# Nanobody variants against a phage tail assembly protein

The target is a phage tail assembly protein from Enterobacteriaceae: MAQDYHHGVRVVEINEGKRGKTEIAEIVLRKPQSGALRGTRLQAIMDMDVGAMMTIIPRISTPALTAQEMAEMDPADLTALSVEVVTFLLKKSVLAGLPTA

The starting binder, a nanobody numbered sequentially along its chain, is: DVQLVESGGGLVQAGGSLRVSCAASGRTYETVTSGWFRQAPGKEREFVAAITRFGSKTYYADSVKGRFTISRDSAKNTVYLQMNSLKPEDTAVYYCAAKSPRNPGGRRDPSSYAYWGQGTQVTVSS

Folding the sequences together gives this model.
């Protein structure tokens, strides 16, 4: 899906999101500041390390995902969110050169 | 602060078709799912249809499934409800609504929607 870079947010549609009996079909990620990255390594984030993603995504998501929700997340949904986290770390010039940017 | 404005309501004969539109303005990047609800006189507001932010999922009340189609044009910040094979029981005020990501509650539950339009009247005559 096309992503909205305006206003420092990205909406990510996910397929298997649940909170209790309620479906969560969209998660909004906001651009992390350097403090949101604490406790992770930039290279681990760029490598889409699962541990790093489980640390950072809850800090920048709306709804704010819990540790249990992260642990139970469908791997394809985690991948979709993780791609958007990495995208936030790319320079604007790199994004402007991408075929979809 | 998101504003929703419905349009396209009116009078139509049974068996006919009508398309209602919902134009969103303001901080639209903070909205996710959009939906349509309707309220007939003396009845509670009921769910009609919903569509996710980018349209990957759509949802319909059983009473309209196969007759109504929800769609959206993201470039125009507009959501549409195409209503075909209309029946007198479809007569209602149709309301556009949008969810905030802060309220992840059920998509069919009107209390989970943060933003509402003023409504547009659809009347189906025999």
């Amino acid at each position: 899906m096309a992503q909205d870079y305006h206003h420092g947010v990205r909406v990510v549609e996910i397929n298997e999101g649940k909170r209790g009996k309620t479906e969560i079909a969209e998660i909004v990620l906001r651009k992390p500041q350097s403090g949101a990255l604490r406790g992770t390594r930039l290279q681990a984030i760029m490598d889409m390390d699962v541990g790093a993603m489980m640390t950072i995504i809850p800090r920048i998501s709306t709804p704010a995902l819990t540790a249990q929700e992260m642990a139970e997340m469908d791997p394809a949904d985690l991948t979709a969110l993780s791609v958007e986290v990495v995208t936030f770390l790319l320079k604007k010039s790199v994004l402007a050169g991408l075929p979809t940017a | 602060d998101v504003q929703l404005v419905e349009s396209g309501g009116g009078l139509v004969q049974a068996g006919g078709s009508l398309r209602v539109s919902c134009a969103a303005s303001g901080r639209t990047y903070e909205t996710v799912t959009s939906g349509w609800f309707r309220q007939a006189p003396g009845k509670e507001r009921e769910f009609v249809a919903a569509i996710t932010r980018f349209g990957s999922k759509t949802y319909y009340a059983d009473s309209v499934k196969g007759r109504f189609t929800i769609s959206r044009d993201s470039a125009k910040n507009t959501v549409y409800l195409q209503m075909n094979s209309l029946k007198p029981e479809d007569t209602a005020v149709y309301y556009c609504a949008a969810k905030s990501p802060r309220n992840p509650g059920g998509r069919r539950d009107p209390s989970s929607y943060a933003y509402w339009g003023q409504g547009t009247q659809v009347t189906v005559s025999s």

All structures and binding effects here are computed estimates that await experimental confirmation.

Trial 1. The T33L/K57R variant is predicted to engage the target far less strongly than the starting design, which remains the template. In the template, T33 of CDR1 hydrogen-bonds to target E26, while K57 of CDR2 forms a salt bridge with target E23 and bonds to the backbone of target N15. Leucine lacks threonine's hydroxyl, and arginine keeps the charge but changes its geometry. Either could matter, but the variant has no reliable pose to inspect.

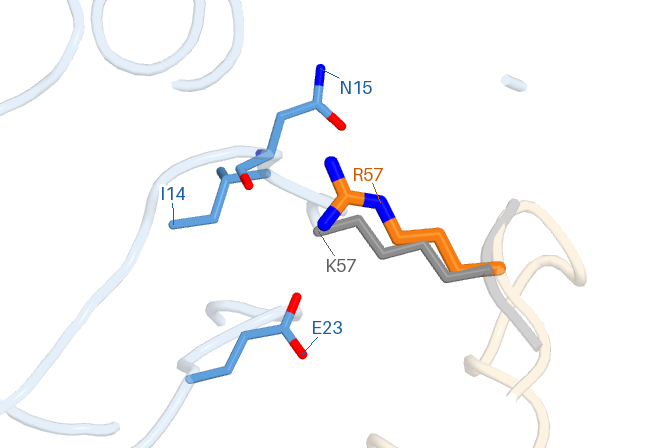
K57R near target I14, N15 and E23, with the old side chain in gray, the new one in orange and target residues in blue. The close-ups each come from a single predicted structure, whose polar contacts are dashed; some don't hold up in repeat predictions, and the text doesn't count them.

Trial 2. With S56I, G105F and G106A in place, predicted binding is much weaker than for the template. S56 of CDR2 hydrogen-bonds to target E13, and the two CDR3 glycines only graze target T22. Isoleucine removes a hydroxyl beside a carboxylate, while replacing glycines restricts the loop. No dependable pose emerges to separate these effects.

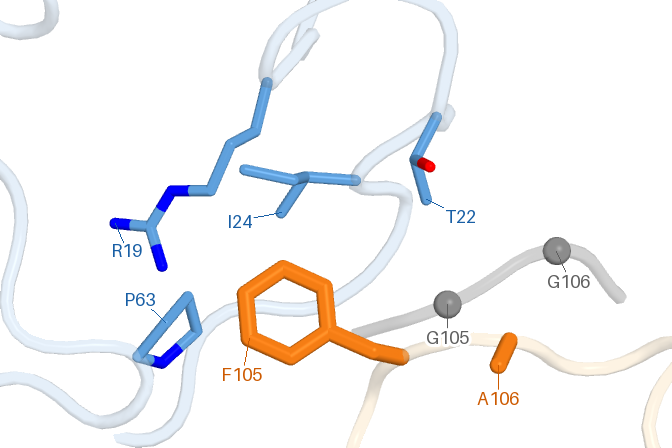
G105F and G106A near target R19, T22, I24 and P63.

Trial 3. Y29T, R53F and S56A together give what is expected to be a much worse binder. In the template, Y29 of CDR1 rests on target H7 and V9, and R53 of CDR2 pairs with target D4, lies against target V11 and makes backbone hydrogen bonds to target E13 and E26. The swaps remove a ring, a charge and the S56 hydroxyl at once. With the pose uncertain, the costly change cannot be identified.

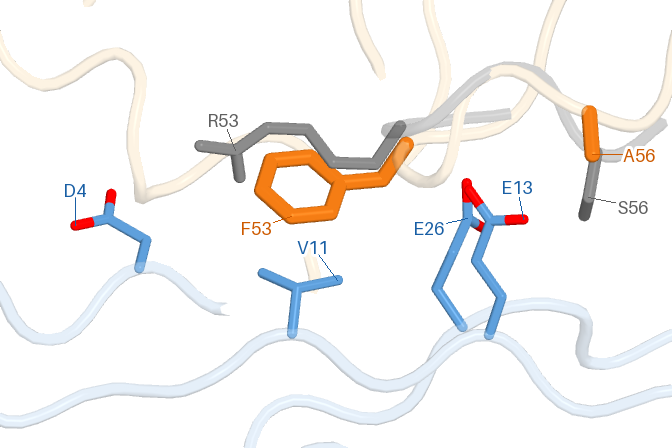
R53F and S56A near target D4, V11, E13 and E26.

Trial 4. The Y29H/G106L variant is modelled as engaging the target far less strongly than the template. Histidine offers target H7 and V9 a smaller, more polar ring, and leucine adds bulk where G106 just reaches target T22. The loop may need glycine's flexibility, though there is no trustworthy pose to confirm this.

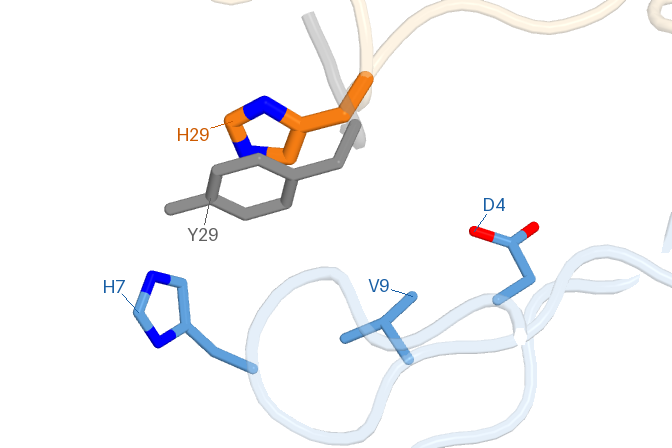
Y29H near target D4, H7 and V9.

Trial 5. With Y29F, T52V and Y59W in place, computed binding is far weaker than for the template. In CDR2, T52 hydrogen-bonds to target E13 and Y59 to target E23. Valine and tryptophan preserve nonpolar surface but discard the hydroxyls, as phenylalanine does at position 29. Leaving the glutamates short of partners is a plausible cause, although the variant cannot be placed with confidence.

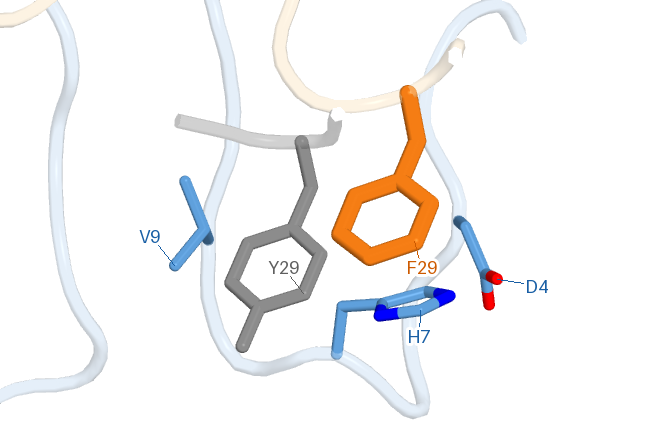
Y29F near target D4, H7 and V9.

Trial 6. The combination of Y29S, T33Y and P104N is predicted to make a much poorer binder. Serine gives up the ring that meets target H7 and V9, and tyrosine carries its hydroxyl much farther out than the threonine that bonds to target E26. Asparagine loosens CDR3 where P104 skims target I24, P63 and their neighbours. Any of these might explain why no clear pose is found.

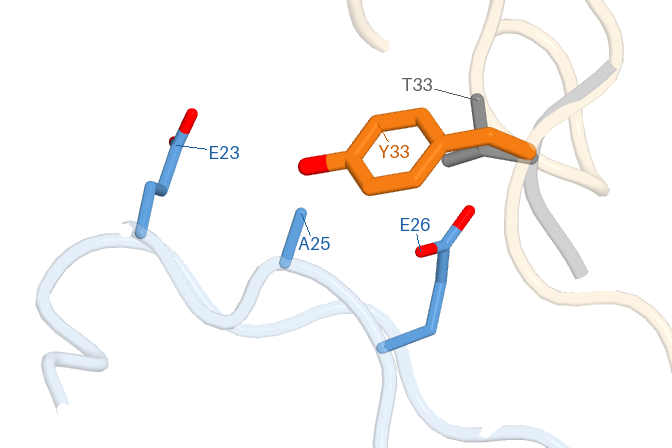
T33Y near target E23, A25 and E26.

Trial 7. The V32F/P101I/G106K variant is expected to engage the target far less strongly than the template. V32 of CDR1 sits against target E26, and P101 of CDR3 against target V28 and T62. Phenylalanine may crowd the first site, while the other swaps alter the flexibility of CDR3 and add a charge. The pose is unresolved, so no single swap can be blamed.

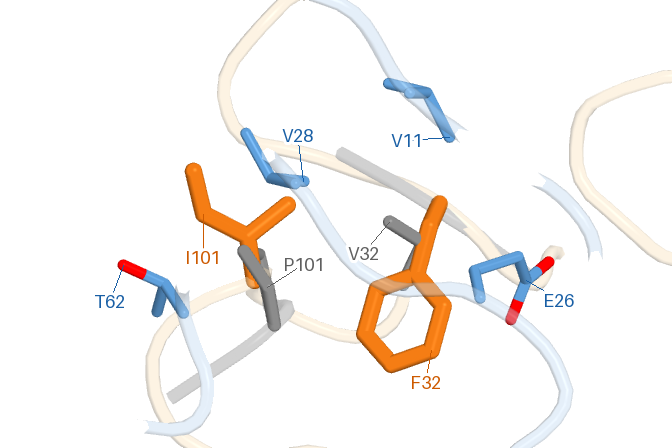
P101I and V32F near target V11, E26, V28 and T62.

Trial 8. With R102D and G105I in place, predicted binding is stronger than for the template. R102 only brushed target T62, whereas D102 forms a salt bridge with target R30. G105 hardly reached target T22, whereas I105 lies against target P63. Elsewhere, binder Y29, V32 and T52 gain packing on target H6, V11 and E13 respectively, while binder P101 leaves target T62 and binder R107 loses its bond to the target E23 backbone. Complementary charge and added nonpolar contact may both help, and this variant becomes the template.

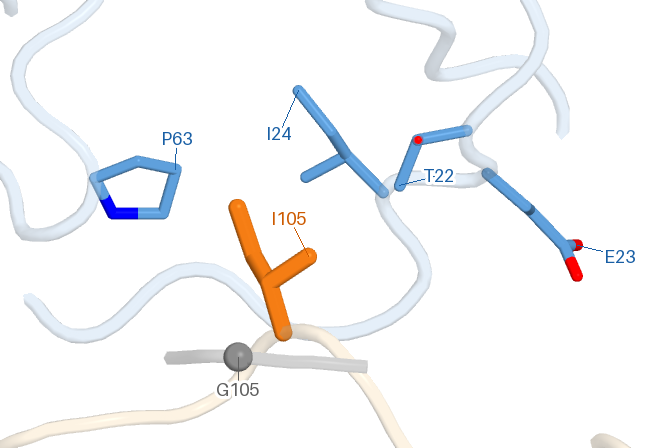
G105I near target T22, E23, I24 and P63.

Trial 9. Y29K, V32I and K57N together yield a much worse binder in the prediction. In the template, Y29 contacts target H6 and H7, V32 meets target V11, and K57 bonds to the backbone of target I14 and N15 while pairing with target E23. Asparagine is too short and too neutral to reproduce lysine's role, which may contribute. The variant's own contacts are uncertain.

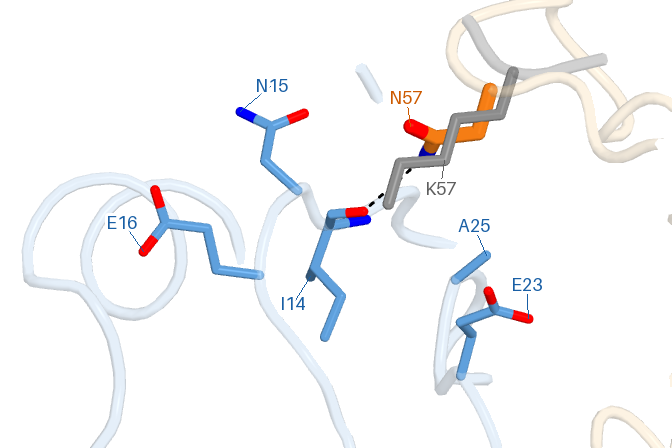
K57N near target I14, N15, E16, E23 and A25.

Trial 10. The Y29D/F54Y/P101I variant is predicted to engage the target more strongly than the template, and replaces it. D29 gives up tyrosine's packing and its hydrogen bond to target H7, and only grazes target H6. In CDR2, Y54 keeps phenylalanine's contacts with target V11 and E13, but meets target M1 instead of A2 and D4. I101 retains target V28 and adds target V9, extending the nonpolar contact. The contacts do not show why losing Y29 is tolerated. P101I also appeared in trial 7, so that loss may reflect the accompanying swaps or the earlier template.

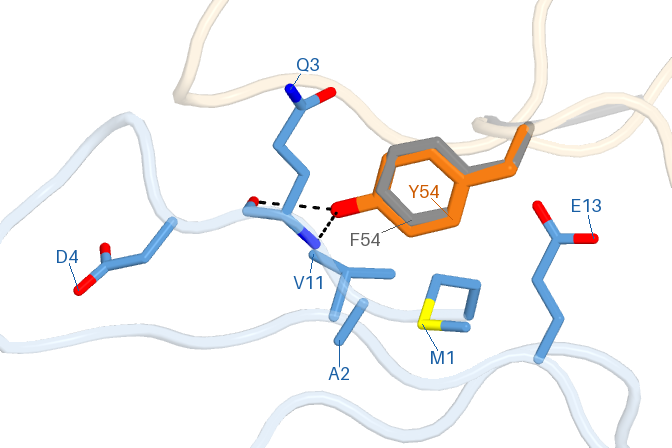
F54Y near target M1, A2, Q3, D4, V11 and E13.

Trial 11. With E30R and G55F in place, modelled binding is far weaker than for the template. Binder E30 in CDR1 only skims target H6, and G55 in CDR2 only skims target E13, so the old contacts explain little, and no reliable new pose is available. The charge reversal may be unfavorable, or CDR2 may depend on a backbone conformation that glycine adopts easily.

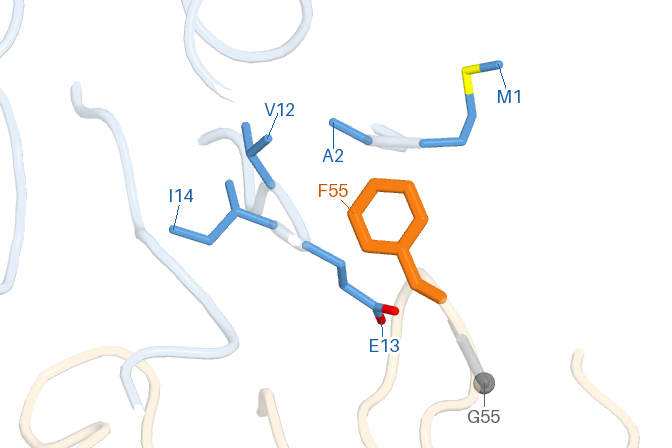
G55F near target M1, A2, V12, E13 and I14.

Trial 12. Y54N, G55I and I101P are computed to give a much worse binder. Asparagine removes the ring that covers target M1, V11 and E13, and proline restores the residue that did not reach target V9. Branched isoleucine constrains the backbone at position 55. Reduced packing and a strained loop are both possible, but no firm pose distinguishes them.

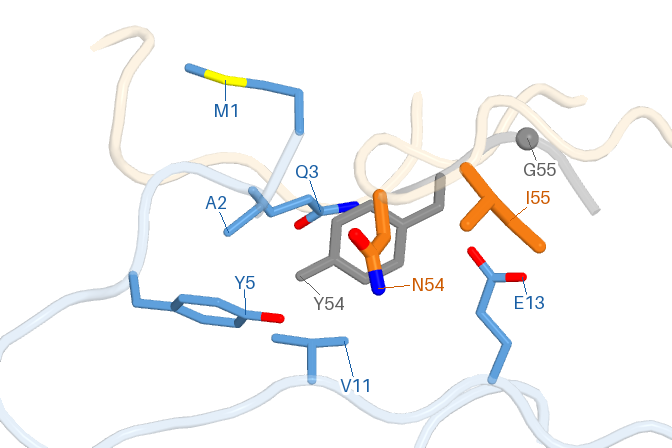
Y54N and G55I near target M1, A2, Q3, Y5, V11 and E13.

Trial 13. The T52N/R53N/I105L variant is predicted to engage the target far less strongly than the template. N52 still touches target E26 but loses threonine's hydrogen bond and packing with target E13. N53 keeps target V11 and the backbone bond to target E26, but loses the one to E13. L105 meets target I24 and P63 just as isoleucine does. Binder Y54 gains a bond to the target V11 backbone, yet V32 and T33 lose contacts with target E26, and S56 loses its backbone bond to target E13. Erosion of the network around these glutamates is the likeliest explanation.

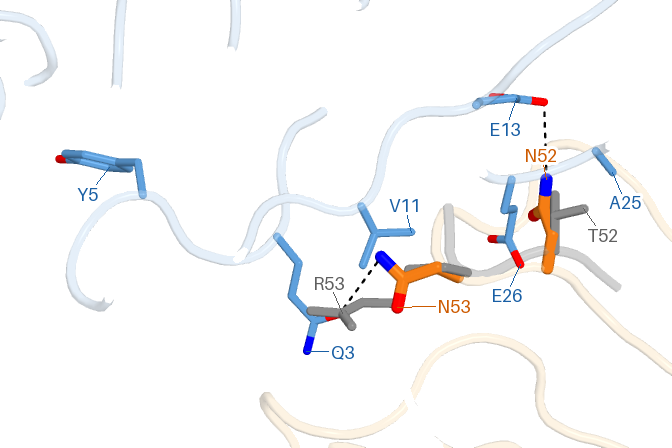
R53N and T52N near target Q3, Y5, V11, E13, A25 and E26.

Trial 14. With D29R, G55Y and Y59P in place, binding is expected to be much weaker than for the template. Arginine reverses the charge near target H6, and tyrosine replaces the glycine beside target E13. Proline removes the ring and hydroxyl that engage target E23, and may distort the binder's strand. The variant has no convincing pose, so these remain inferences.

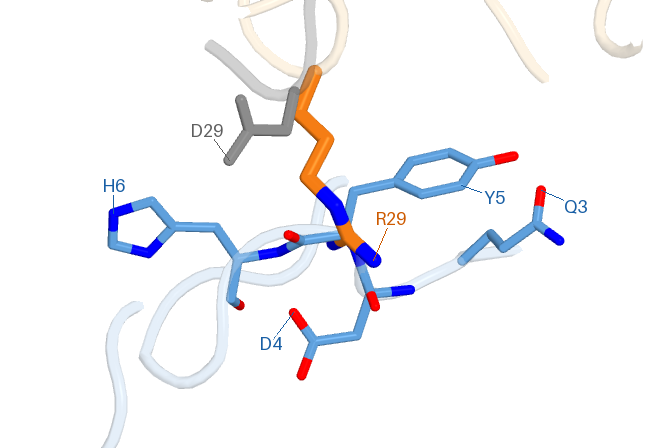
D29R near target Q3, D4, Y5 and H6.

Trial 15. V32K, Y54F and P104Q together make a much poorer binder by prediction. In the template, V32 nestles against target V11 and E26, and P104 now lies on target E26, V28 and T62. Long polar side chains may suit these compact sites badly, though the pose is undetermined. Phenylalanine occupied position 54 in earlier templates, making that swap a less likely cause.

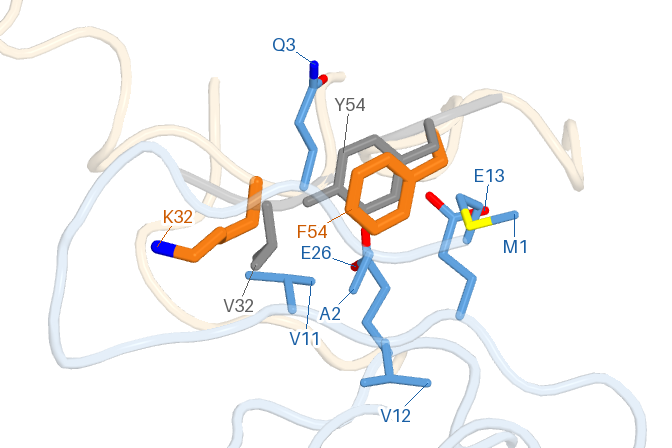
Y54F and V32K near target M1, A2, Q3, V11, V12, E13 and E26.

Trial 16. The R53G/Y54W/R107N variant is modelled as engaging the target far less strongly than the template. Glycine removes the side chain that rests on target V11 and may loosen a backbone that bonds to target E13 and E26. Tryptophan enlarges the neighbouring ring, and asparagine cannot keep the salt bridge from CDR3 R107 to target E23. Without a credible pose, their shares are unknown.

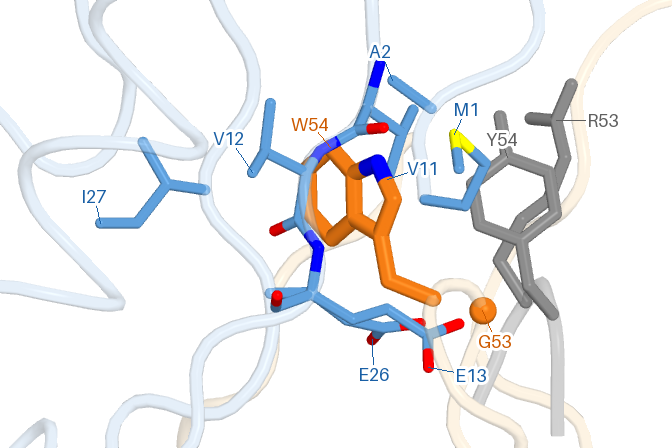
Y54W and R53G near target M1, A2, V11, V12, E13, E26 and I27.

Trial 17. With R53L, K99L and S111D in place, predicted binding is stronger than for the template, and all are retained. L53 keeps arginine's contact with target V11 and its backbone bonds to target E13 and E26, and adds packing on target Y5. Binder T28 and T31 gain backbone hydrogen bonds to Y5 as well, while P104 leaves target E26. Leucine appears to suit the nonpolar surface of Y5 and V11. CDR3 positions 99 and 111 make no steady target contact before or after, but could contribute indirectly.

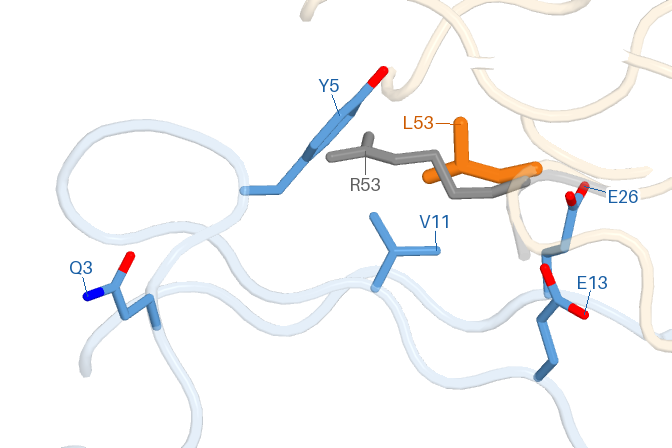
R53L near target Q3, Y5, V11, E13 and E26.

The best design overall comes from trial 17 and carries Y29D, R53L, F54Y, K99L, P101I, R102D, G105I and S111D. It has a confidently modelled interface and is predicted to bind far better than the starting design.

Its sequence is: DVQLVESGGGLVQAGGSLRVSCAASGRTDETVTSGWFRQAPGKEREFVAAITLYGSKTYYADSVKGRFTISRDSAKNTVYLQMNSLKPEDTAVYYCAALSIDNPIGRRDPDSYAYWGQGTQVTVSS

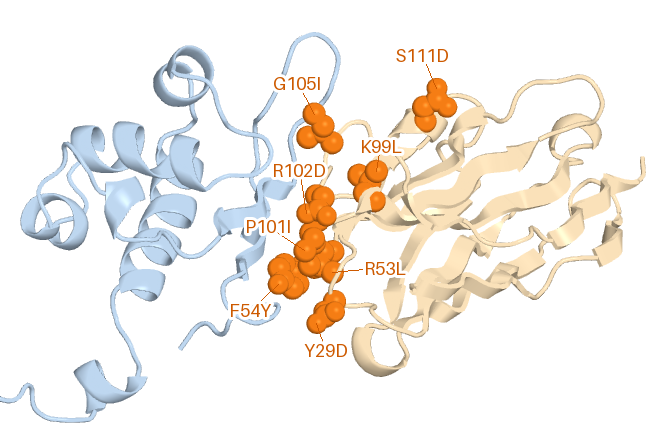
The final complex, with the target in pale blue, the binder in pale orange and side chains that differ from the start as orange spheres.

The predictions favor a polar centre flanked by nonpolar packing. Target E13 and E26 are served by small hydroxyl side chains at binder positions 33, 52 and 56, together with backbone hydrogen bonds from positions 33, 53, 54 and 56. Target Y5 and V11 suit leucine at 53, with compact valine at 32 and an aromatic ring at 54 also covering V11, and the CDR1 backbone bonding to Y5. In CDR3, isoleucines at 101 and 105 and proline at 104 fit the surface formed by target I24, V28, T62 and P63, while aspartate at 102 complements target R30. Binder K57, Y59 and R107 secure the edge at target N15 and E23.

The predictions argue against removing the central hydroxyls, enlarging position 32, or replacing G55, G106 or P104. Because every swap was tested alongside others, these preferences describe combinations more securely than individual residues.